Designing a minibinder for an EthD domain-containing protein from Knufia

A phenylalanine stands out from one helix of the target, an EthD domain-containing protein from Knufia, with a tyrosine from another helix nearby. An 89-residue minibinder is modelled against this surface. Structures and outcomes alike come from computation, so every effect on binding is a plausible estimate rather than a measurement.

Target sequence: MANLPPTTTGKPAESAQSKGLIRVTILTYRNPKLSEDEFHTHWSKIHSAKASFHLAKFGVISYRQYHTPSSLRNSLISQLPSLGKTESSVADYDGFVELIMPELACYEAALSDKDGYYRDVIAVDEAGFADMVRSKVTVGWVQGYVEGGEVVEVEHREGYINA

Starting binder: MYTRKDLIELKFLLFEAFFEAGIKNEDLAKGEAIAYVADKFVELSNPSDEYSEESIQELVDELFESIKIDDPELRRRVFDIVRDFFESR

A model of the two together, with the target as the first chain:
């Protein structure tokens, strides 16, 4: 990763299992036109199918949806007084997307694919079920310390860790 | 027996076919109908029973009636995708 130019092929540069990974997280709010059930069903059953193979083609190595329906948030809120906390400690998004990749260029390539599939299919579908004004995108690096129940050896890329 | 990955792949192939035919705008009802048809085909886990080209054609016709798209070439392509998917799995 250090000193390497961006790849022009769209392939991951190398195995990134021990070298630190990039995570894109999309904090997602339900489009108010949808009921909660419609939002979670569409996202998990329809949007996933539109997005998964495209993202994998461009080098995303993990695509996960985290669903936070009000029933689970309310269950958490009911526990907060015993923890000395209030409702303000509970995040209010309706879920988030986890995208893990060896380098951010993978995400950029997937979004700007030559055929426009992301723009015309994935992004259009997203606007139909998510609140695009409230939803937020983050980018960060990932370091695993326990994987599959095992403490793992860590090899850090200095550029990512020192940035 | 069809896996969750098989279901996702069939749905993707169908969505890709619609994209190539110029159906780019997301319509919740259309996406739901496509997903329903894919789910229905995956539920036919016994290749000898509901695998016939006739049963495939019936479900494809149901899909196109549901989504109100009058595109015989796309209908034929969707039929081919589903048939080939069943035969390859």
């Amino acid at each position: 990763m250090a000193n390497l130019p961006p790849t022009t092929t769209g392939k991951p540069a190398e195995s990134a299992q021990s070298k630190g990974l990039i995570r894109v997280t999309i904090l997602t709010y339900r489009n108010p036109k949808l009921s909660e059930d419609e939002f979670h069903t569409h996202w998990s059953k329809i949007h996933s199918a539109k997005a998964s193979f495209h993202l994998a083609k461009f080098g995303v190595i993990s695509y996960r949806q985290y669903h936070t329906p009000s029933s689970l948030r309310n269950s958490l809120i009911s526990q907060l007084p015993s923890l000395g906390k209030t409702e303000s400690s509970v995040a209010d998004y309706d879920g988030f997307v986890e995208l893990i990749m060896p380098e951010l260029a993978c995400y950029e390539a997937a979004l700007s694919d030559k055929d426009g599939y992301y723009r015309d299919v994935i992004a259009v579908d997203e606007a139909g079920f998510a609140d695009m004004v409230r939803s937020k995108v983050t980018v960060g690096w990932v370091q695993g310390y326990v994987e599959g129940g095992e403490v793992v050896e860590v090899e850090h890329r200095e550029g990512y860790i020192n940035a | 027996m069809y896996t969750r990955k098989d279901l996702i792949e069939l749905k993707f192939l169908l969505f890709e076919a619609f994209f190539e035919a110029g159906i780019k705008n997301e319509d919740l009802a259309k996406g739901e109908a496509i997903a329903y048809v894919a789910d229905k085909f995956v539920e036919l886990s016994n290749p000898s029973d509901e695998y016939s080209e006739e049963s495939i054609q019936e479900l494809v016709d149901e899909l196109f009636e549901s989504i109100k798209i009058d595109d015989p070439e796309l209908r034929r392509r969707v039929f081919d995708i589903v048939r080939d998917f069943f035969e390859s799995r």

That phenylalanine is F53, and the tyrosine is Y117. The binder's first helix lays I8, E9 and F12 against target F53, F15 against A49 and K50, and F19 against Y117 and its neighbours. Binder K11 hydrogen-bonds to the backbone of target K45, and binder K24 forms a salt bridge with D120. From the second helix, E32 and A35 meet target I46. Each candidate is made from the best design so far, called the parent, and compared with it. All substitutions are in the binder.

Candidate 1. Does F15Y+G31F hurt or help binding to the target? Prediction: it hurts, badly. In the parent, F15 on helix 1 rests on target A49 and K50, while G31 on helix 2 only grazes I46. The candidate cannot be placed on the target with confidence. Both substitutions add bulk, so crowding is a possible cause, though neither is tested alone here.

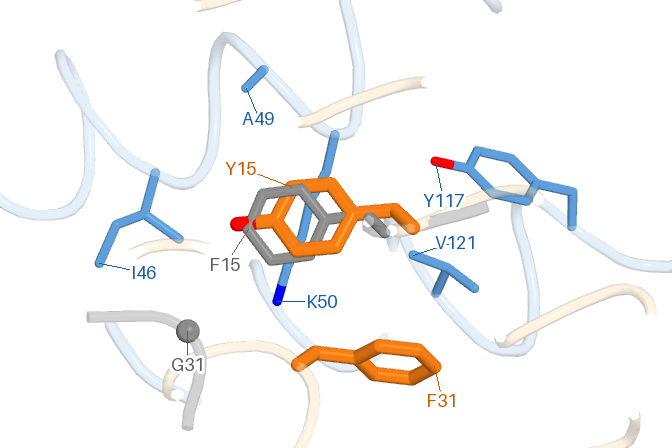
F15Y+G31F near target I46, A49 and K50, with old side chains in gray, new ones in orange and target residues in blue. These views use one predicted model apiece and draw its polar contacts as dashes; a bond that most other predictions lack is treated as absent in the text.

Candidate 2. True or false: would F19N outperform the parent in binding? Prediction: false, it would fall far behind. F19, on helix 1, covers target D115, G116, Y117 and V121. With asparagine there, no reliable binding arrangement emerges. A small polar amide probably cannot replace the broad face that a ring offers this patch.

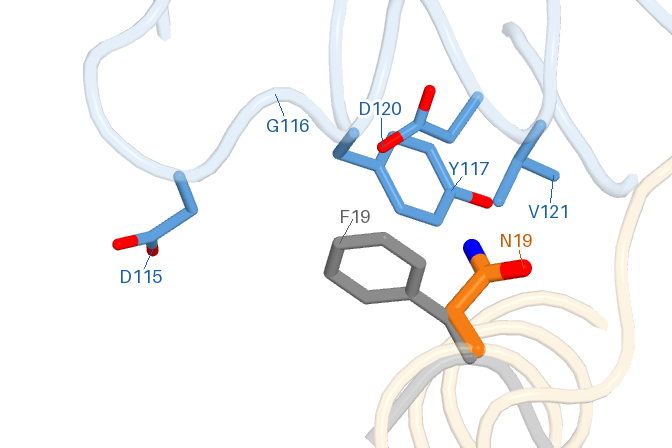
F19N, overlaid on the parent's pose, near target D115, G116, Y117, D120 and V121.

Candidate 3. With F86R, is binding tightened or loosened? Prediction: tightened, by the look of it. Position 86 lies on helix 4, and neither side chain keeps in touch with the target, so the contacts do not explain the gain. F86R is carried forward.

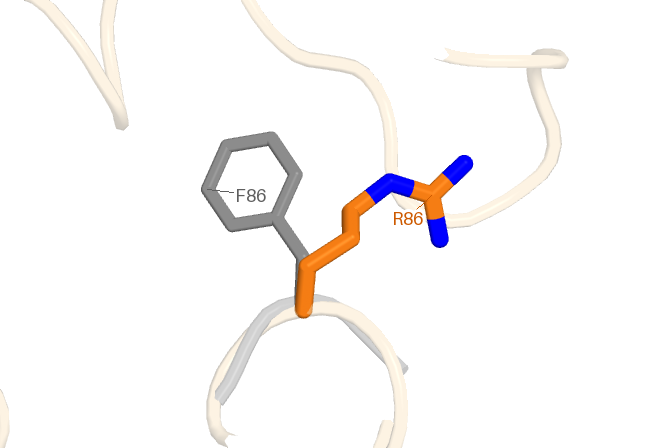
F86R, with no target residue close enough to be drawn.

Candidate 4. Does the binder bind better with F12Y? Prediction: yes, better. Tyrosine sits against target F53 and Y117, just as phenylalanine does, keeping a ring among rings. Its hydroxyl makes no identified hydrogen bond, which leaves the source of the gain unclear. F12Y joins the parent.

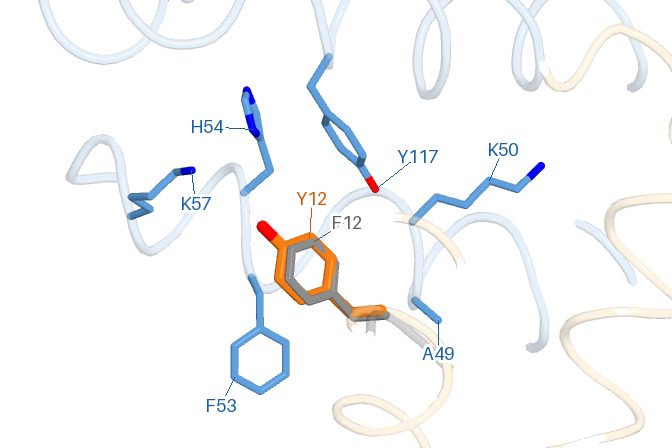
F12Y beside target F53, H54 and Y117.

Candidate 5. Is I8M+E9D+F15Y+G31R better, worse or a tie? Prediction: much worse. In the parent, I8 meets target A49 and F53, E9 leans on F53, F15 touches I46, A49 and K50, and G31 skims I46 and K50. The candidate's position is too uncertain to read new contacts. As in candidate 1, tyrosine at 15 comes with a large residue at 31, but any of the four substitutions could be responsible.

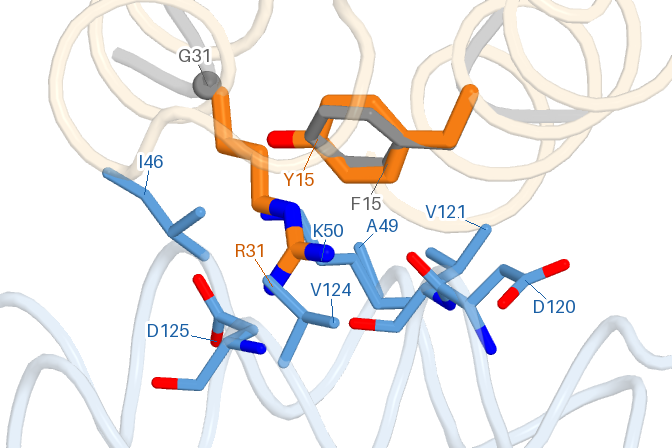
F15Y and G31R, overlaid on the parent's pose, near target I46, A49 and K50.

Candidate 6. Does I8L+E16R hurt or help binding? Prediction: it helps. Leucine keeps isoleucine's contacts with target A49 and F53 and also reaches S48. Farther along helix 1, E16 only brushes target Y117, whereas R16 lies against that ring and forms a salt bridge with D115. A positive side chain should suit this acidic neighbour better than a negative one. The credit cannot be divided, and both substitutions are kept.

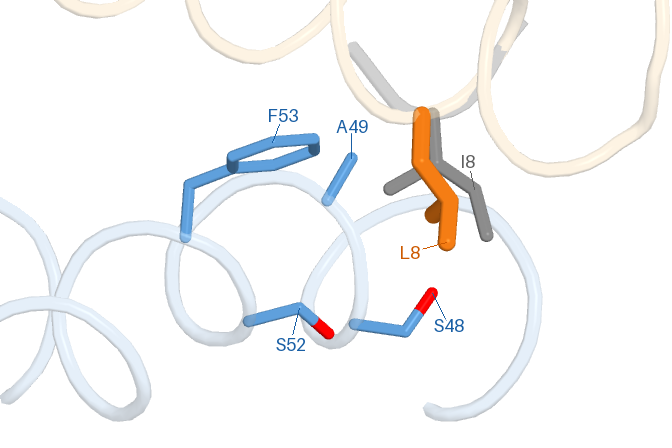
I8L among target S48, A49, S52 and F53.

Candidate 7. True or false: would K11E+F15V+R16N+F19M outperform the parent? Prediction: false, it would do far worse. No dependable pose is found. Glutamate cannot donate K11's hydrogen bond to the backbone of target K45, and asparagine cannot form R16's salt bridge with D115. Valine and methionine remove the rings that cover target A49 and K50 and the patch around Y117. With so much of helix 1 altered, no single cause can be named.

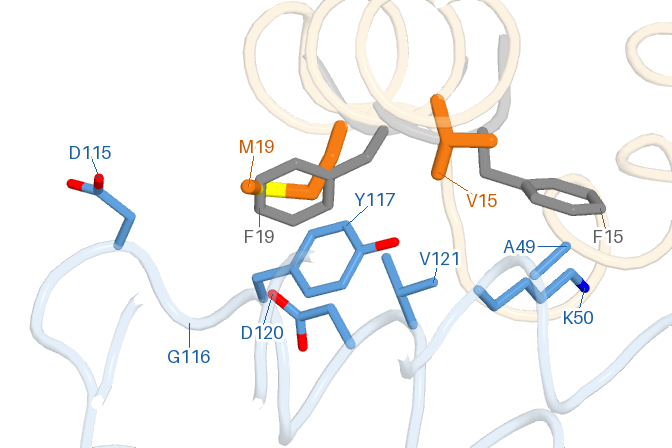
F19M and F15V near target A49, K50, Y117 and V121.

Candidate 8. With Y12F+R16Y+F19W+L28V, is binding tightened or loosened? Prediction: greatly loosened, it appears. F12 and W19 keep the same target partners as the residues they replace. Y16 still touches Y117, but offers D115 a hydrogen bond in place of a salt bridge. In the loop after helix 1, L28 nestles against target L34, H42 and G128, while the shorter valine only just reaches H42. The lost charge pair and reduced loop packing are plausible causes, though neither is isolated.

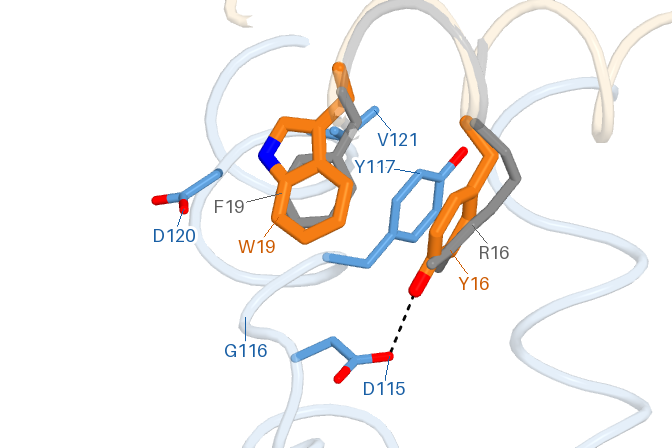
F19W and R16Y facing target D115, Y117, D120 and V121.

Candidate 9. Does the binder bind better with L28F? Prediction: no, much worse. Phenylalanine keeps none of leucine's contacts with target L34, H42 and G128, and the binder shifts position. Binder L8 also loses target S48, and F15 loses A49. Hydrophobic character alone seems insufficient at 28, where a rigid ring may simply be the wrong shape.

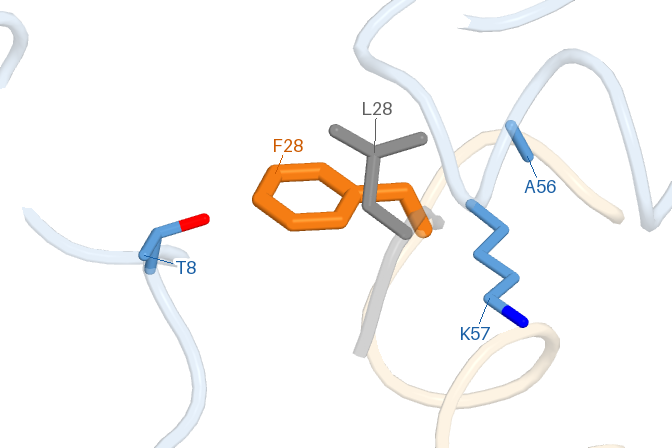
L28F, with the parent overlaid on the candidate's pose, near target T8, A56 and K57.

Candidate 10. Is L28M+A35S better, worse or a tie? Prediction: better. Methionine retains the contacts with target L34, H42 and G128. Long and flexible, it may fit where valine falls short and phenylalanine is awkward. On helix 2, serine settles against target I46, which the parent's alanine only grazes. Either substitution could supply the gain, and both pass into the parent.

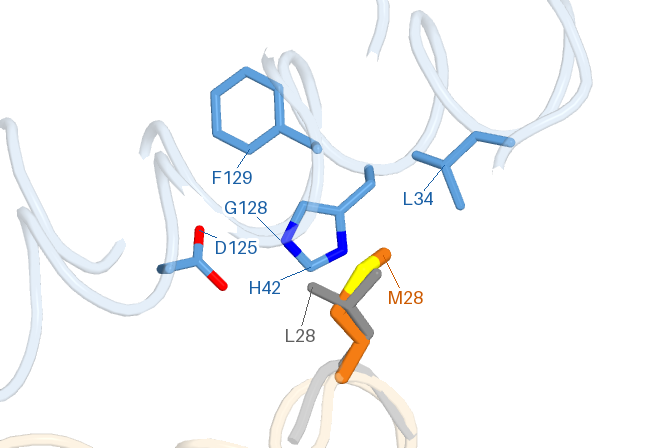
L28M beside target L34, H42, G128 and F129.

Candidate 11. Does E9A+R16I hurt or help binding? Prediction: it hurts severely. A9 lacks glutamate's contact with target F53. I16 gives up both the D115 salt bridge and the Y117 contact, although it also removes a positive charge from beside target K57. The binder moves, with F19 losing target D120 and M28 losing L34. Both new side chains may be too short to hold helix 1 in place.

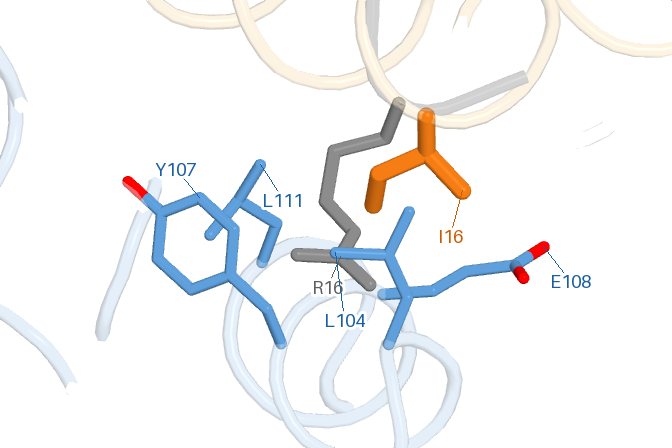
R16I, with the parent overlaid on the candidate's pose, near target L104, Y107, E108 and L111.

Candidate 12. True or false: would E9A alone outperform the parent? Prediction: false, it would underperform by a wide margin. Even with R16 intact, the binder has no convincing placement, so E9A is enough by itself to cause a large predicted loss. Glutamate is easily read as just a charge, yet its carbon chain can rest on a ring such as target F53. Alanine lacks that reach, as may the aspartate in candidate 5.

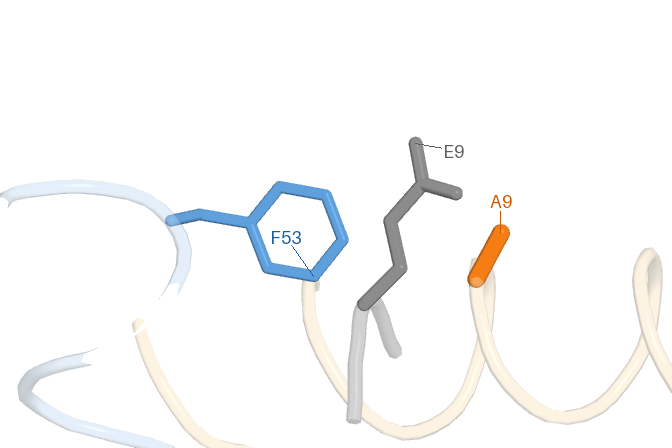
E9A, overlaid on the parent's pose, next to target F53.

Candidate 13. With Y12F, is binding tightened or loosened? Prediction: seemingly neither. Phenylalanine keeps target F53 and Y117 and adds H54, while binder R16 no longer sits close to the like charge of target K57. Despite the gain in candidate 4, the hydroxyl looks dispensable in this parent, suggesting that the ring does most of the work. Y12 stays.

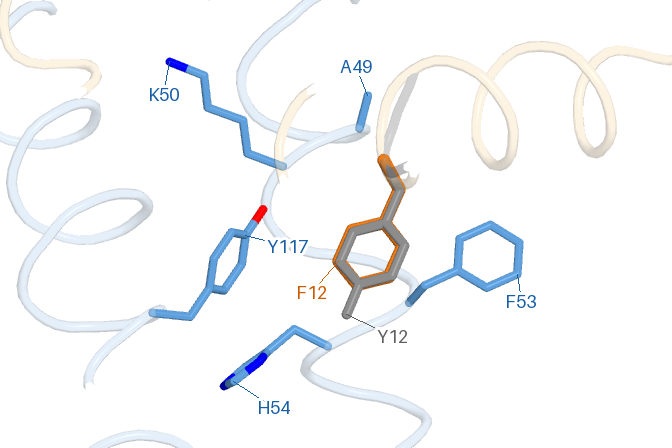
Y12F near target F53, H54 and Y117.

Candidate 14. Does the binder bind better with D39E? Prediction: no, about the same. On helix 2, aspartate has no lasting contact with the target, and the longer glutamate just brushes target K45. The charges are complementary, but no salt bridge appears, which may be why so little changes. The parent keeps D39.

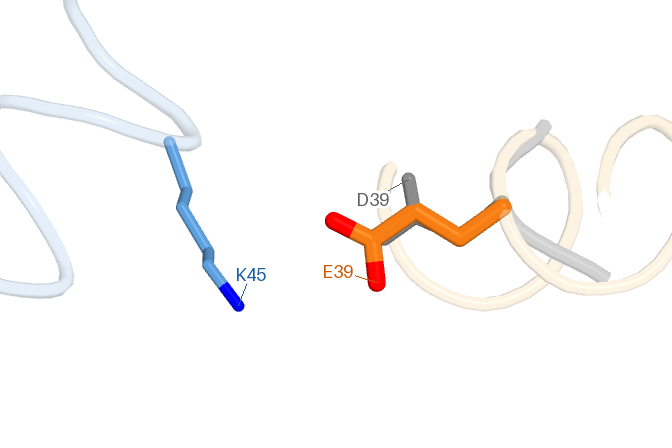
D39E near target K45.

Candidate 15. Is Y2M better, worse or a tie? Prediction: a tie. Position 2 is in the loop at the start of the binder, and neither residue engages the target consistently. The substitution is not adopted.

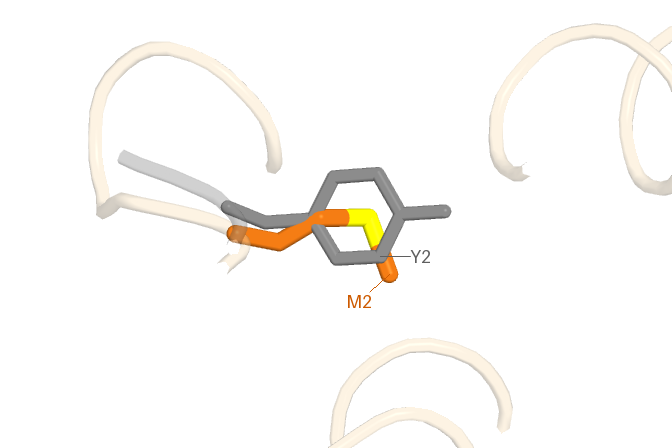
Y2M, with no target residue near enough to be shown.

Candidate 16. Does Y12V+R16L hurt or help binding? Prediction: it hurts a great deal. The candidate has no trustworthy pose. Valine removes the ring that meets target F53 and Y117, and leucine removes the charge that pairs with D115. Aliphatic side chains appear to be poor replacements for this pair, though their separate costs are unknown.

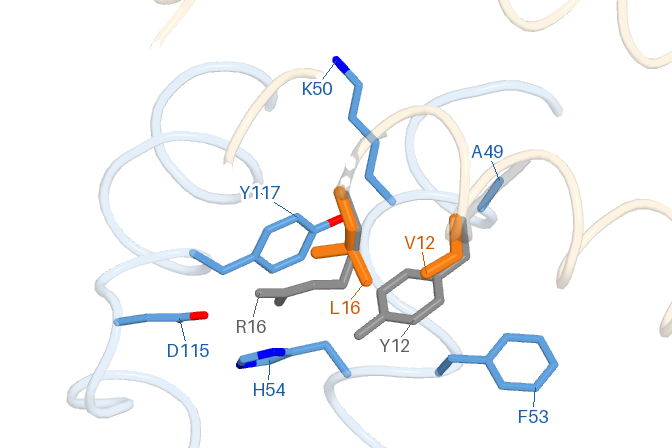
Y12V+R16L, overlaid on the parent's pose, near target F53, D115 and Y117.

Candidate 17. True or false: would Y12F+G31Y outperform the parent? Prediction: false, it would be far weaker. F12 makes the same contacts as in candidate 13, where it ties with this same parent, so suspicion falls on G31Y. Glycine lightly touches target I46 and K50, whereas tyrosine presses on K50. Binder N25 gains contact with target V124, but M28 loses L34. Together with candidates 1 and 5, this suggests little room for bulk at 31.

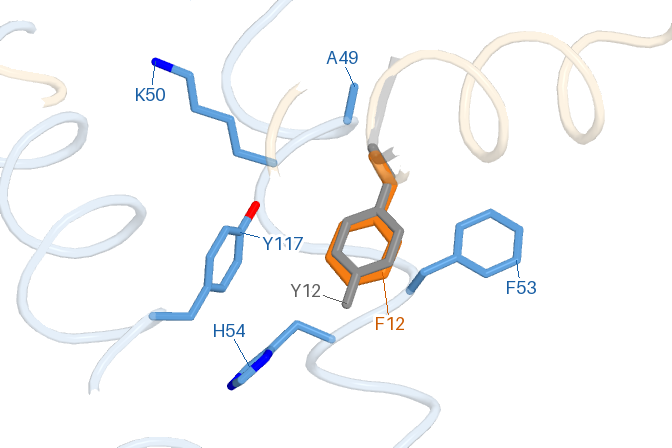
Y12F among target A49, K50, F53, H54 and Y117.

Candidate 18. With R4D+F19H+N25D+V82I, is binding tightened or loosened? Prediction: tightened, it seems. H19 gives up phenylalanine's contact with target G116, but still lies against Y117, D120 and V121 and hydrogen-bonds to the backbone of D115. Unlike asparagine in candidate 2, it offers polarity while keeping a ring. In the loop, N25 only skims target K50 and V124, whereas D25 forms a salt bridge with K50. Positions 4 (helix 1) and 82 (helix 4) stay clear of the target before and after. The gain comes even though binder E20 now sits near the like charge of target D115 and M28 loses L34. The new polar contacts are plausible contributors, but no substitution is isolated, and all four are kept.

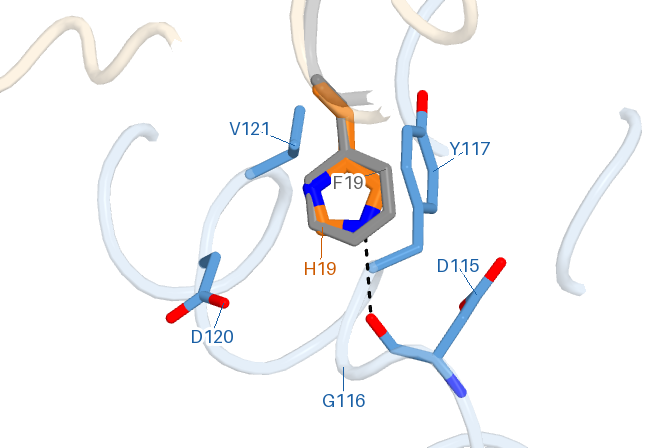
F19H facing target D115, Y117, D120 and V121.

Candidate 18 is the best design overall. It has a confidently modelled interface and is predicted to bind far better than the starting binder, from which it differs by R4D+I8L+F12Y+E16R+F19H+N25D+L28M+A35S+V82I+F86R.

Final binder: MYTDKDLLELKYLLFRAFHEAGIKDEDMAKGEAISYVADKFVELSNPSDEYSEESIQELVDELFESIKIDDPELRRRVFDIIRDFRESR

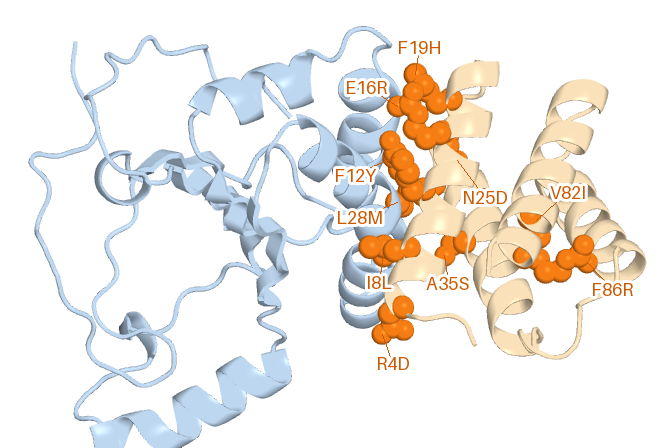
The whole final complex, with the target in pale blue, the binder in pale orange and side chains that differ from the start as orange spheres.

What does this target want from a binder? The predictions favor a helix lying across target F53 and Y117, with leucine at binder position 8, glutamate at 9 and either tyrosine or phenylalanine at 12. They favor keeping K11 for the backbone of target K45 and F15 for A49 and K50, although those positions are only changed in combinations. Arginine at 16 suits target D115 and Y117, and position 19 appears to need a ring, with histidine adding a backbone hydrogen bond.

Beyond that helix, the favored design has aspartate at binder position 25 for target K50, and a flexible hydrophobic side chain at 28, where methionine finally meets target H42, G128 and F129. Binder E32 and the small S35 rest on target I46.

The predictions argue most directly against alanine at 9, asparagine at 19, phenylalanine at 28 and bulk in place of G31. Every candidate that replaces R16 or F15, or puts valine at 12 or 28, is also predicted to bind far worse, though each carries other substitutions that may share the blame.